User: The target is an Hpt domain-containing protein from Sphingobacteriaceae.

Target sequence: MINPAKSKEDLDLSYLKEMSGDSAEFMIEMLDTLVEQIPVYLEDLQKAVDAKDWKAASEFAHKVKPTFYYVGREDIRDYVQLIERNAKEGIDVHNIPKVLAEIKEELKIILQQVGKSKAELQKQL

Starting binder: MKFTKKENEAAQSALRVLFKLKKELGLSISDEEIAEAAYEAILEIVGDEETAERLLEKVKKFI

All structures and binding changes here are computed predictions, not measurements.

Is K23Q favourable or unfavourable for binding?

Reply: Neither; it is predicted to be neutral. K23, in the binder's first helix, forms a salt bridge with target E36, whereas glutamine rests against target Q37. That charge pair appears dispensable. The starting binder remains the parent sequence.

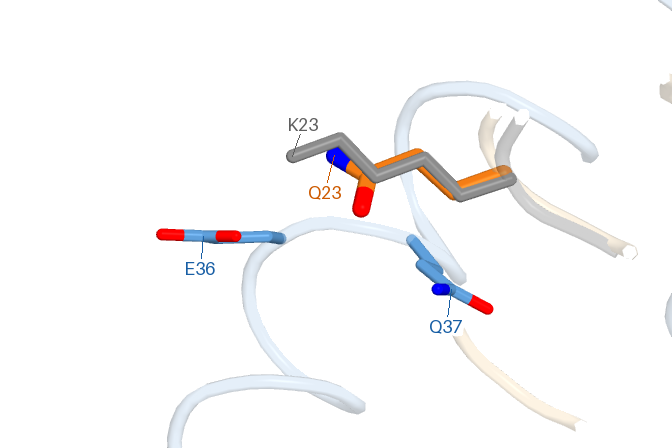
K23Q beside target E36 and Q37, with the old side chain gray, the new one orange and target residues blue. Dashes in these pictures mark polar contacts in a single prediction; some don't hold up in repeat predictions, and the text doesn't count them.

User: Might the Q12N+F19S mutant bind more poorly?

Reply: Yes, far poorer binding is expected. In the first helix, binder Q12 hydrogen-bonds to the backbone of target S20, while binder F19 covers target M30, T33, L34 and Y70. The mutant cannot be placed reliably. Shorter side chains may miss that backbone and uncover the largely hydrophobic patch, but their effects are not separated here.

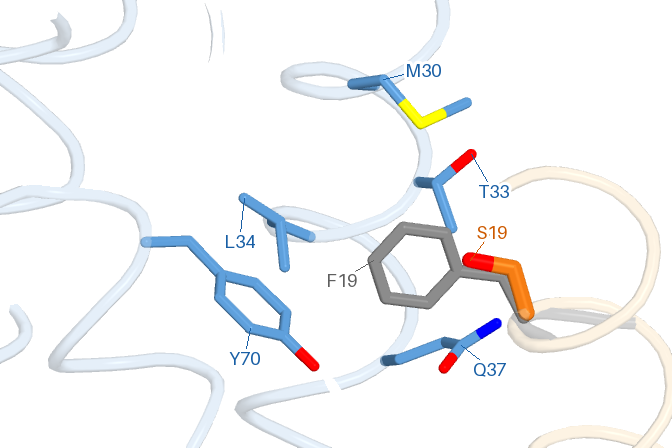
F19S, overlaid on the parent's pose, with target M30, T33, L34, Q37 and Y70.

User: Claim: Q12D and the parent sequence bind about equally. True or false?

Reply: False; the mutant is predicted to bind far worse, with no dependable bound arrangement. Binder Q12 lies against target S20 and F26 as well as bonding to the S20 backbone. Aspartate is shorter, charged and unable to donate a side-chain hydrogen bond, so it plausibly suits this spot poorly.

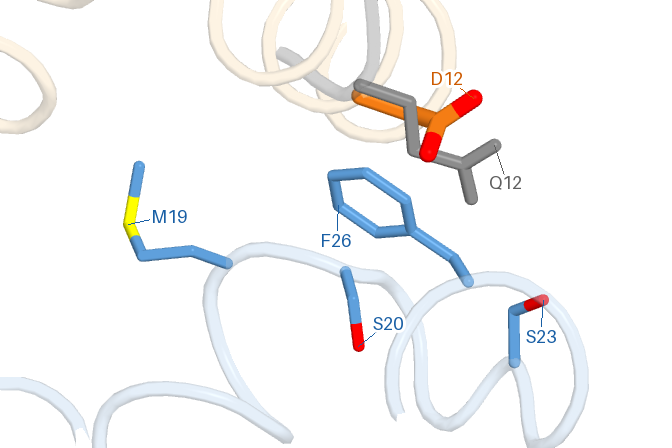
Q12D with target M19, S20, S23 and F26.

User: Does S30K compromise binding relative to the parent sequence?

Reply: No, predicted binding is comparable. Binder S30, in the loop after the first helix, only grazes target K63, and lysine finds no lasting partner. There seems to be little to lose here, and the parent keeps serine.

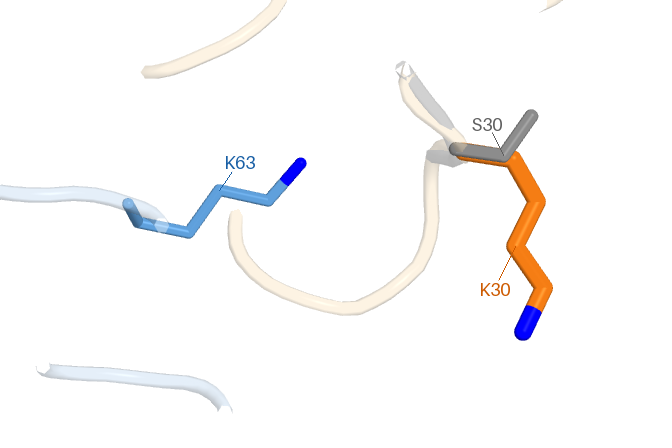
S30K near target K63.

User: Does F19Y+D31L leave affinity intact?

Reply: No, predicted affinity drops sharply, and the binder's placement becomes uncertain. Tyrosine adds a hydroxyl where binder F19 meets the hydrophobic patch. In the second helix, leucine cannot reproduce binder D31's hydrogen bond to target H62 or its salt bridge to target K63. Either mismatch could be responsible.

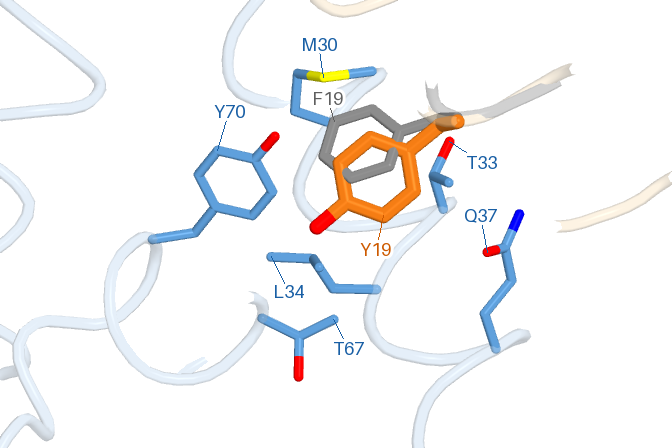
F19Y with target M30, T33, L34, Q37, T67 and Y70.

User: State whether D31Q is favourable or unfavourable.

Reply: Unfavourable, according to the prediction. Glutamine still touches and hydrogen-bonds to target H62, but loses the salt bridge with target K63, suggesting that the negative charge helps. Elsewhere, binder F62 loses contact with target L16.

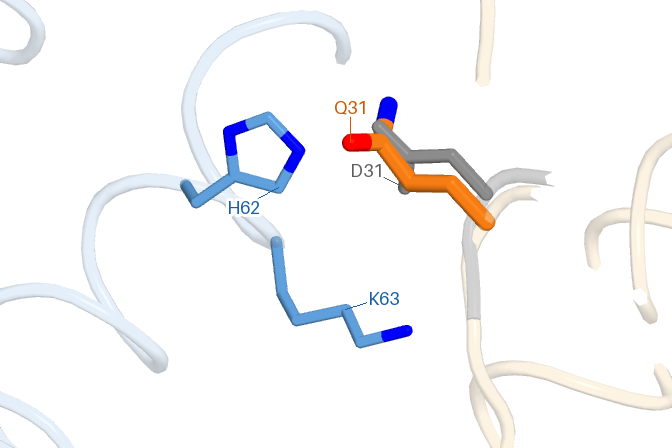
D31Q with target H62 and K63.

User: Might R16S+G26P be expected to weaken binding?

Reply: Yes, weaker binding is expected. Binder R16, in the first helix, lies along target F26 and pairs with target E29; serine merely brushes F26. In the loop, proline stays as marginal to target Y41 and K63 as glycine, and binder D31 loses its salt bridge to K63. Both lost contacts and a stiffer loop could contribute.

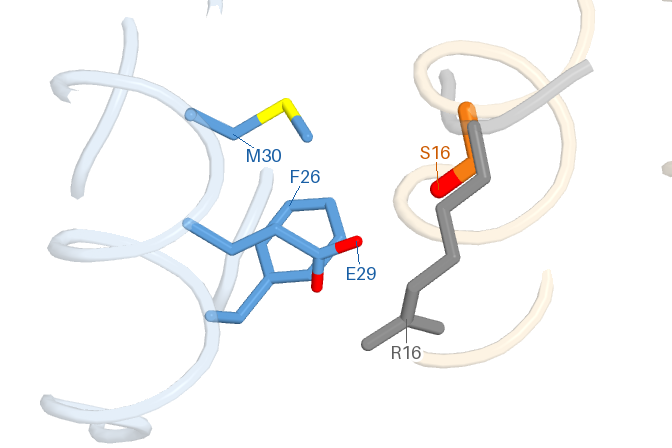
R16S with target F26, E29 and M30.

User: True or false: N8W+K58L binds about as well as the parent sequence.

Reply: False; it is predicted to bind worse. Binder N8, in the first helix, hydrogen-bonds to the backbone of target E18 and M19, while tryptophan offers only packing. Leucine at 58, in the third helix, keeps contact with target M19 but gives up the salt bridge to E18. Either lost polar interaction might matter.

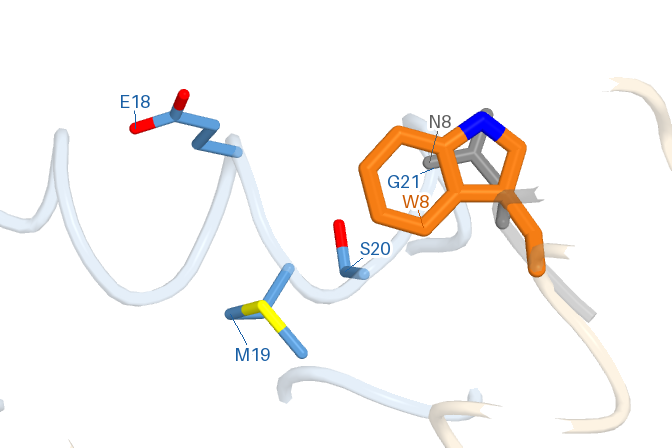
N8W with target E18, M19, S20 and G21.

User: Does L27E compromise binding?

Reply: Yes, modelled binding suffers. Binder L27 reaches from the loop to nestle against target E59, F60 and K63. Glutamate retains only the E59 contact and puts two negative charges close together, so repulsion and lost packing are likely causes. The salt bridge from binder D31 to target K63 also disappears.

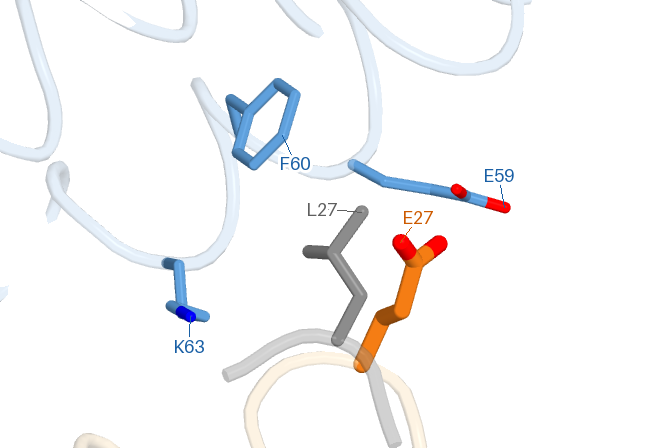
L27E with target E59, F60 and K63.

User: Is affinity intact with N8S+L18W?

Reply: No, computed affinity falls. Serine at binder position 8 loses the hydrogen bonds to the backbone of target E18 and M19. Binder L18, also in the first helix, only skims target Y70, and the larger tryptophan makes no consistent contact. Binder K58 also lets go of target E18 and M19. Neither edit can be blamed alone.

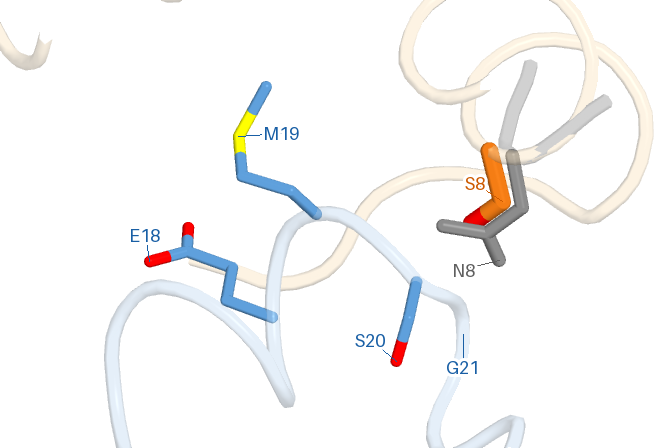
N8S with target E18, M19, S20 and G21.

User: Is S30E+D31H favourable or unfavourable?

Reply: Strongly unfavourable in the prediction. Binder E30 has no stable partner, and H31 keeps a hydrogen bond to target H62 but loses the packing there and the salt bridge to target K63. Binder F62 also parts from target L16 and M19. A neighbouring glutamate apparently cannot stand in for D31.

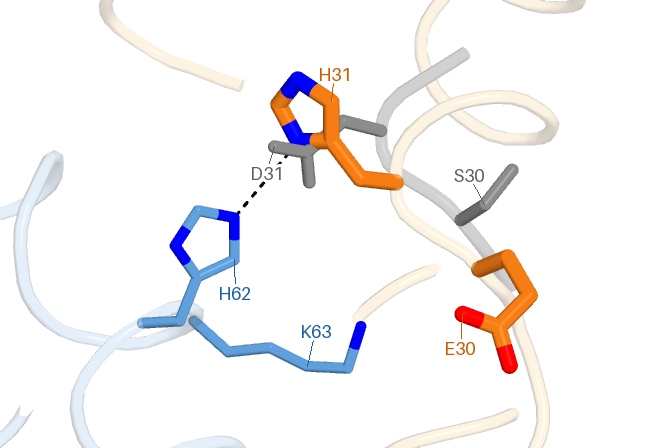
S30E+D31H with target H62 and K63.

User: Might the F19M mutant bind more poorly?

Reply: No; it is expected to bind better, and it becomes the parent sequence. The binder's new M19 sits against target T33, L34 and Y70, without phenylalanine's contact to target M30 or the backbone hydrogen bond to target Q37. Binder F62 gains target Y69, while binder K58 loses its salt bridge. A flexible hydrophobic chain may fit the patch more comfortably than a rigid ring, though the contacts alone do not explain the gain.

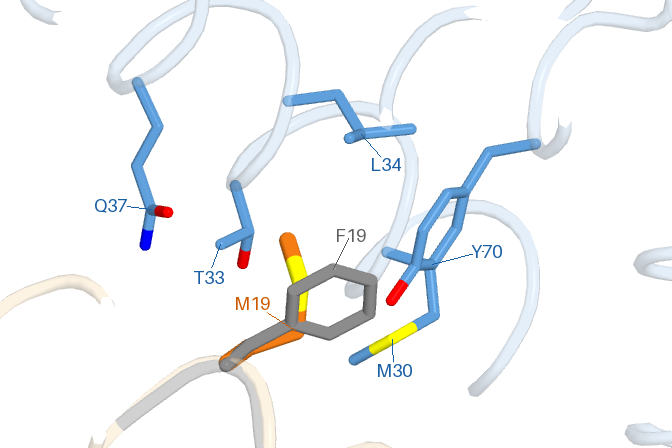
F19M with target M30, T33, L34, Q37 and Y70.

User: Claim: R16K binds about as well as this parent sequence. True or false?

Reply: False; its predicted binding is worse. Lysine preserves the contact with target F26 and the salt bridge to target E29, but no longer packs against E29. Elsewhere, binder M19 gains target M30 and binder F62 loses target L16. Charge alone seems insufficient, and arginine's broad, flat end may fit better.

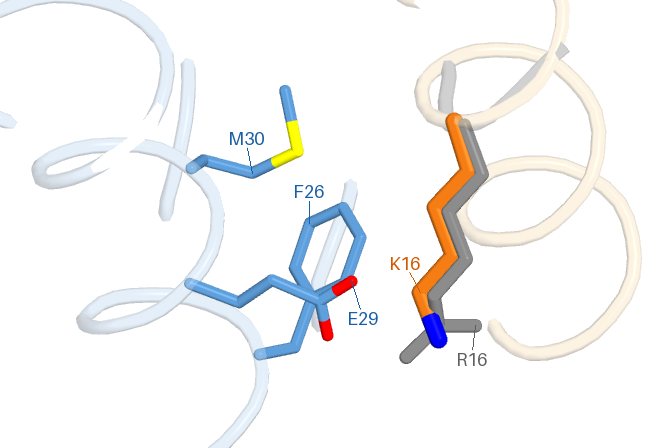
R16K with target F26, E29 and M30.

User: Does N8H+F62V compromise binding?

Reply: No, it is a predicted improvement, and both edits join F19M in the parent sequence. Binder H8 keeps the hydrogen bonds to the backbone of target E18 and M19 and adds one to that of G21. In the third helix, the smaller V62 retains target Y15, Y69 and Y70 while releasing L16 and M19.

Binder L15 now reaches target Y70, binder M19 reaches target M30, and binder K58 gains a backbone hydrogen bond with target Y15, although binder K22 loses its bond to target K63. Histidine may anchor better, or valine may let the helices settle; neither is tested alone.

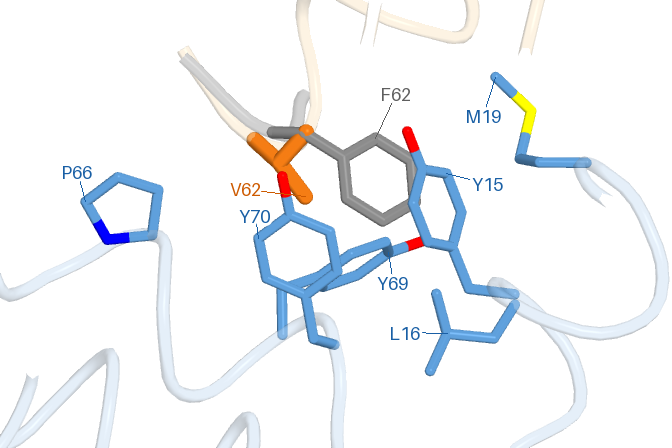
F62V with target Y15, L16, M19, P66, Y69 and Y70.

User: Does K61P leave affinity intact?

Reply: Yes, predicted affinity is about the same. Binder K61 leans on target Y15 and Y69, and proline keeps only Y69. Proline usually disrupts helices, but may cost little this near the end of the chain. The parent keeps K61.

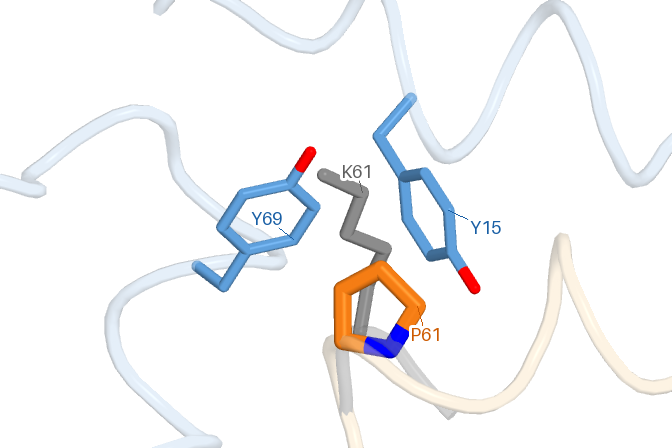
K61P with target Y15 and Y69.

User: State whether F3L+L15R is favourable or unfavourable.

Reply: It is predicted to be highly unfavourable, and no trustworthy complex emerges. Binder F3, in the opening loop, rests on target E18 and M19. Binder L15, in the first helix, sits among target M19, F26 and Y70. Burying arginine's charge there is probably costly, though losing the F3 ring may contribute.

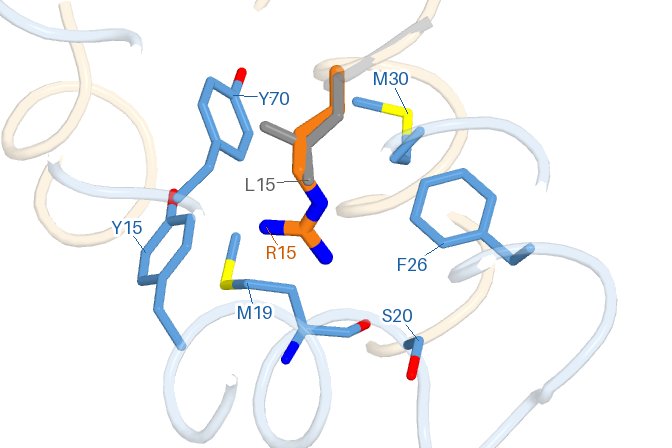
L15R, overlaid on the parent's pose, with target Y15, M19, S20, F26, M30 and Y70.

User: Might R16V+I63E bind more poorly?

Reply: Yes, much poorer binding is expected. Binder V16 touches target F26 but loses E29 entirely. At the binder's tail, I63 scarcely meets target P66, whereas glutamate lies against it and hydrogen-bonds to target Y70. Meanwhile, binder L15 and M19 both lose Y70. The missing salt bridge and disturbed packing may together outweigh the new contacts.

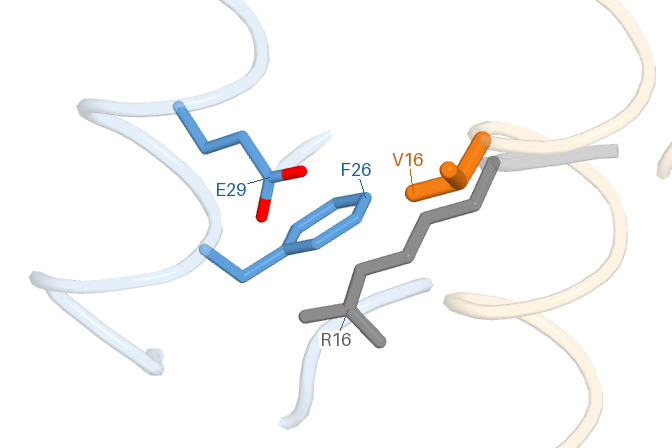
R16V with target F26 and E29.

User: Claim: L15Y+I34M and the parent sequence bind about equally. True or false?

Reply: False; modelled binding is far worse. The binder's new tyrosine hydrogen-bonds to target Y15 and spreads onto target L16, S20 and M30, beyond leucine's partners. Binder position 34, in the second helix, hardly reaches target K63 with either residue. Binder H8 and K58 lose their bonds to target E18, and binder L27 loses target K63. The bulky ring may displace other parts of the interface, although its effect is not isolated.

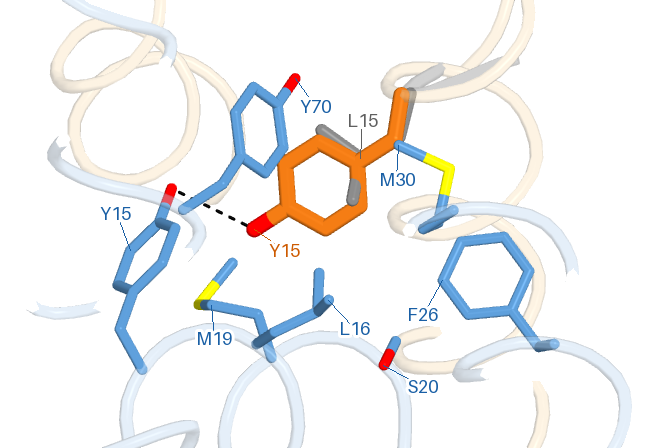
L15Y with target Y15, L16, M19, S20, F26, M30 and Y70.

User: Which design is best overall?

Reply: N8H+F19M+F62V, which has a confidently modelled interface and is predicted to bind far better than the starting binder.

Final sequence: MKFTKKEHEAAQSALRVLMKLKKELGLSISDEEIAEAAYEAILEIVGDEETAERLLEKVKKVI

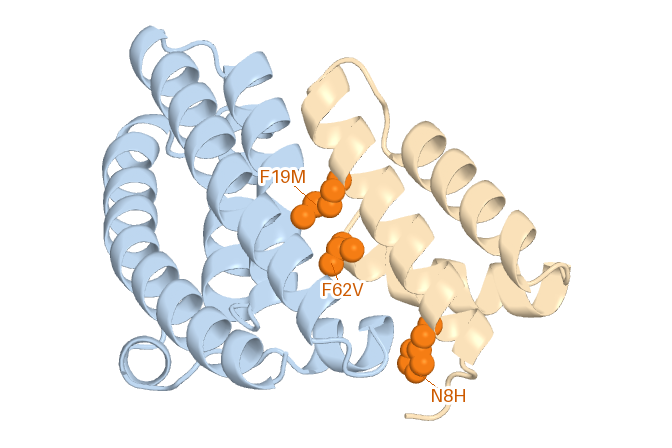
The whole final complex, with the target pale blue, the binder pale orange and the side chains changed by N8H+F19M+F62V as orange spheres.

User: What does this target want from a binder?

Reply: The predictions favour a first helix with moderately sized hydrophobic side chains at its centre: leucine at 15 against target M19, F26 and Y70, and methionine at 19 against target M30, T33, L34 and Y70. Around these, they favour specific polar partners: glutamine at 12 for the target's S20 backbone, arginine at 16 for target F26 and E29, and histidine at 8 for the backbone of target E18, M19 and G21.

Beyond that helix, they favour leucine at 27 against target E59, F60 and K63, and aspartate at 31 beside target H62, although its salt bridge to K63 is absent from the final model. Valine at 62 meets target Y15, Y69 and Y70, but is supported only in combination with histidine at 8. Binder positions 23, 30 and 61 each tolerate the single edit tried.

The predictions argue against aspartate at 12, glutamate at 27, lysine at 16 and glutamine at 31. Paired edits suggest, less directly, avoiding charge or a bulky ring at 15, hydroxyl-bearing residues at 19, short side chains at 16, and serine or tryptophan at 8. Extra contacts appear to offer little when they come at the expense of established ones.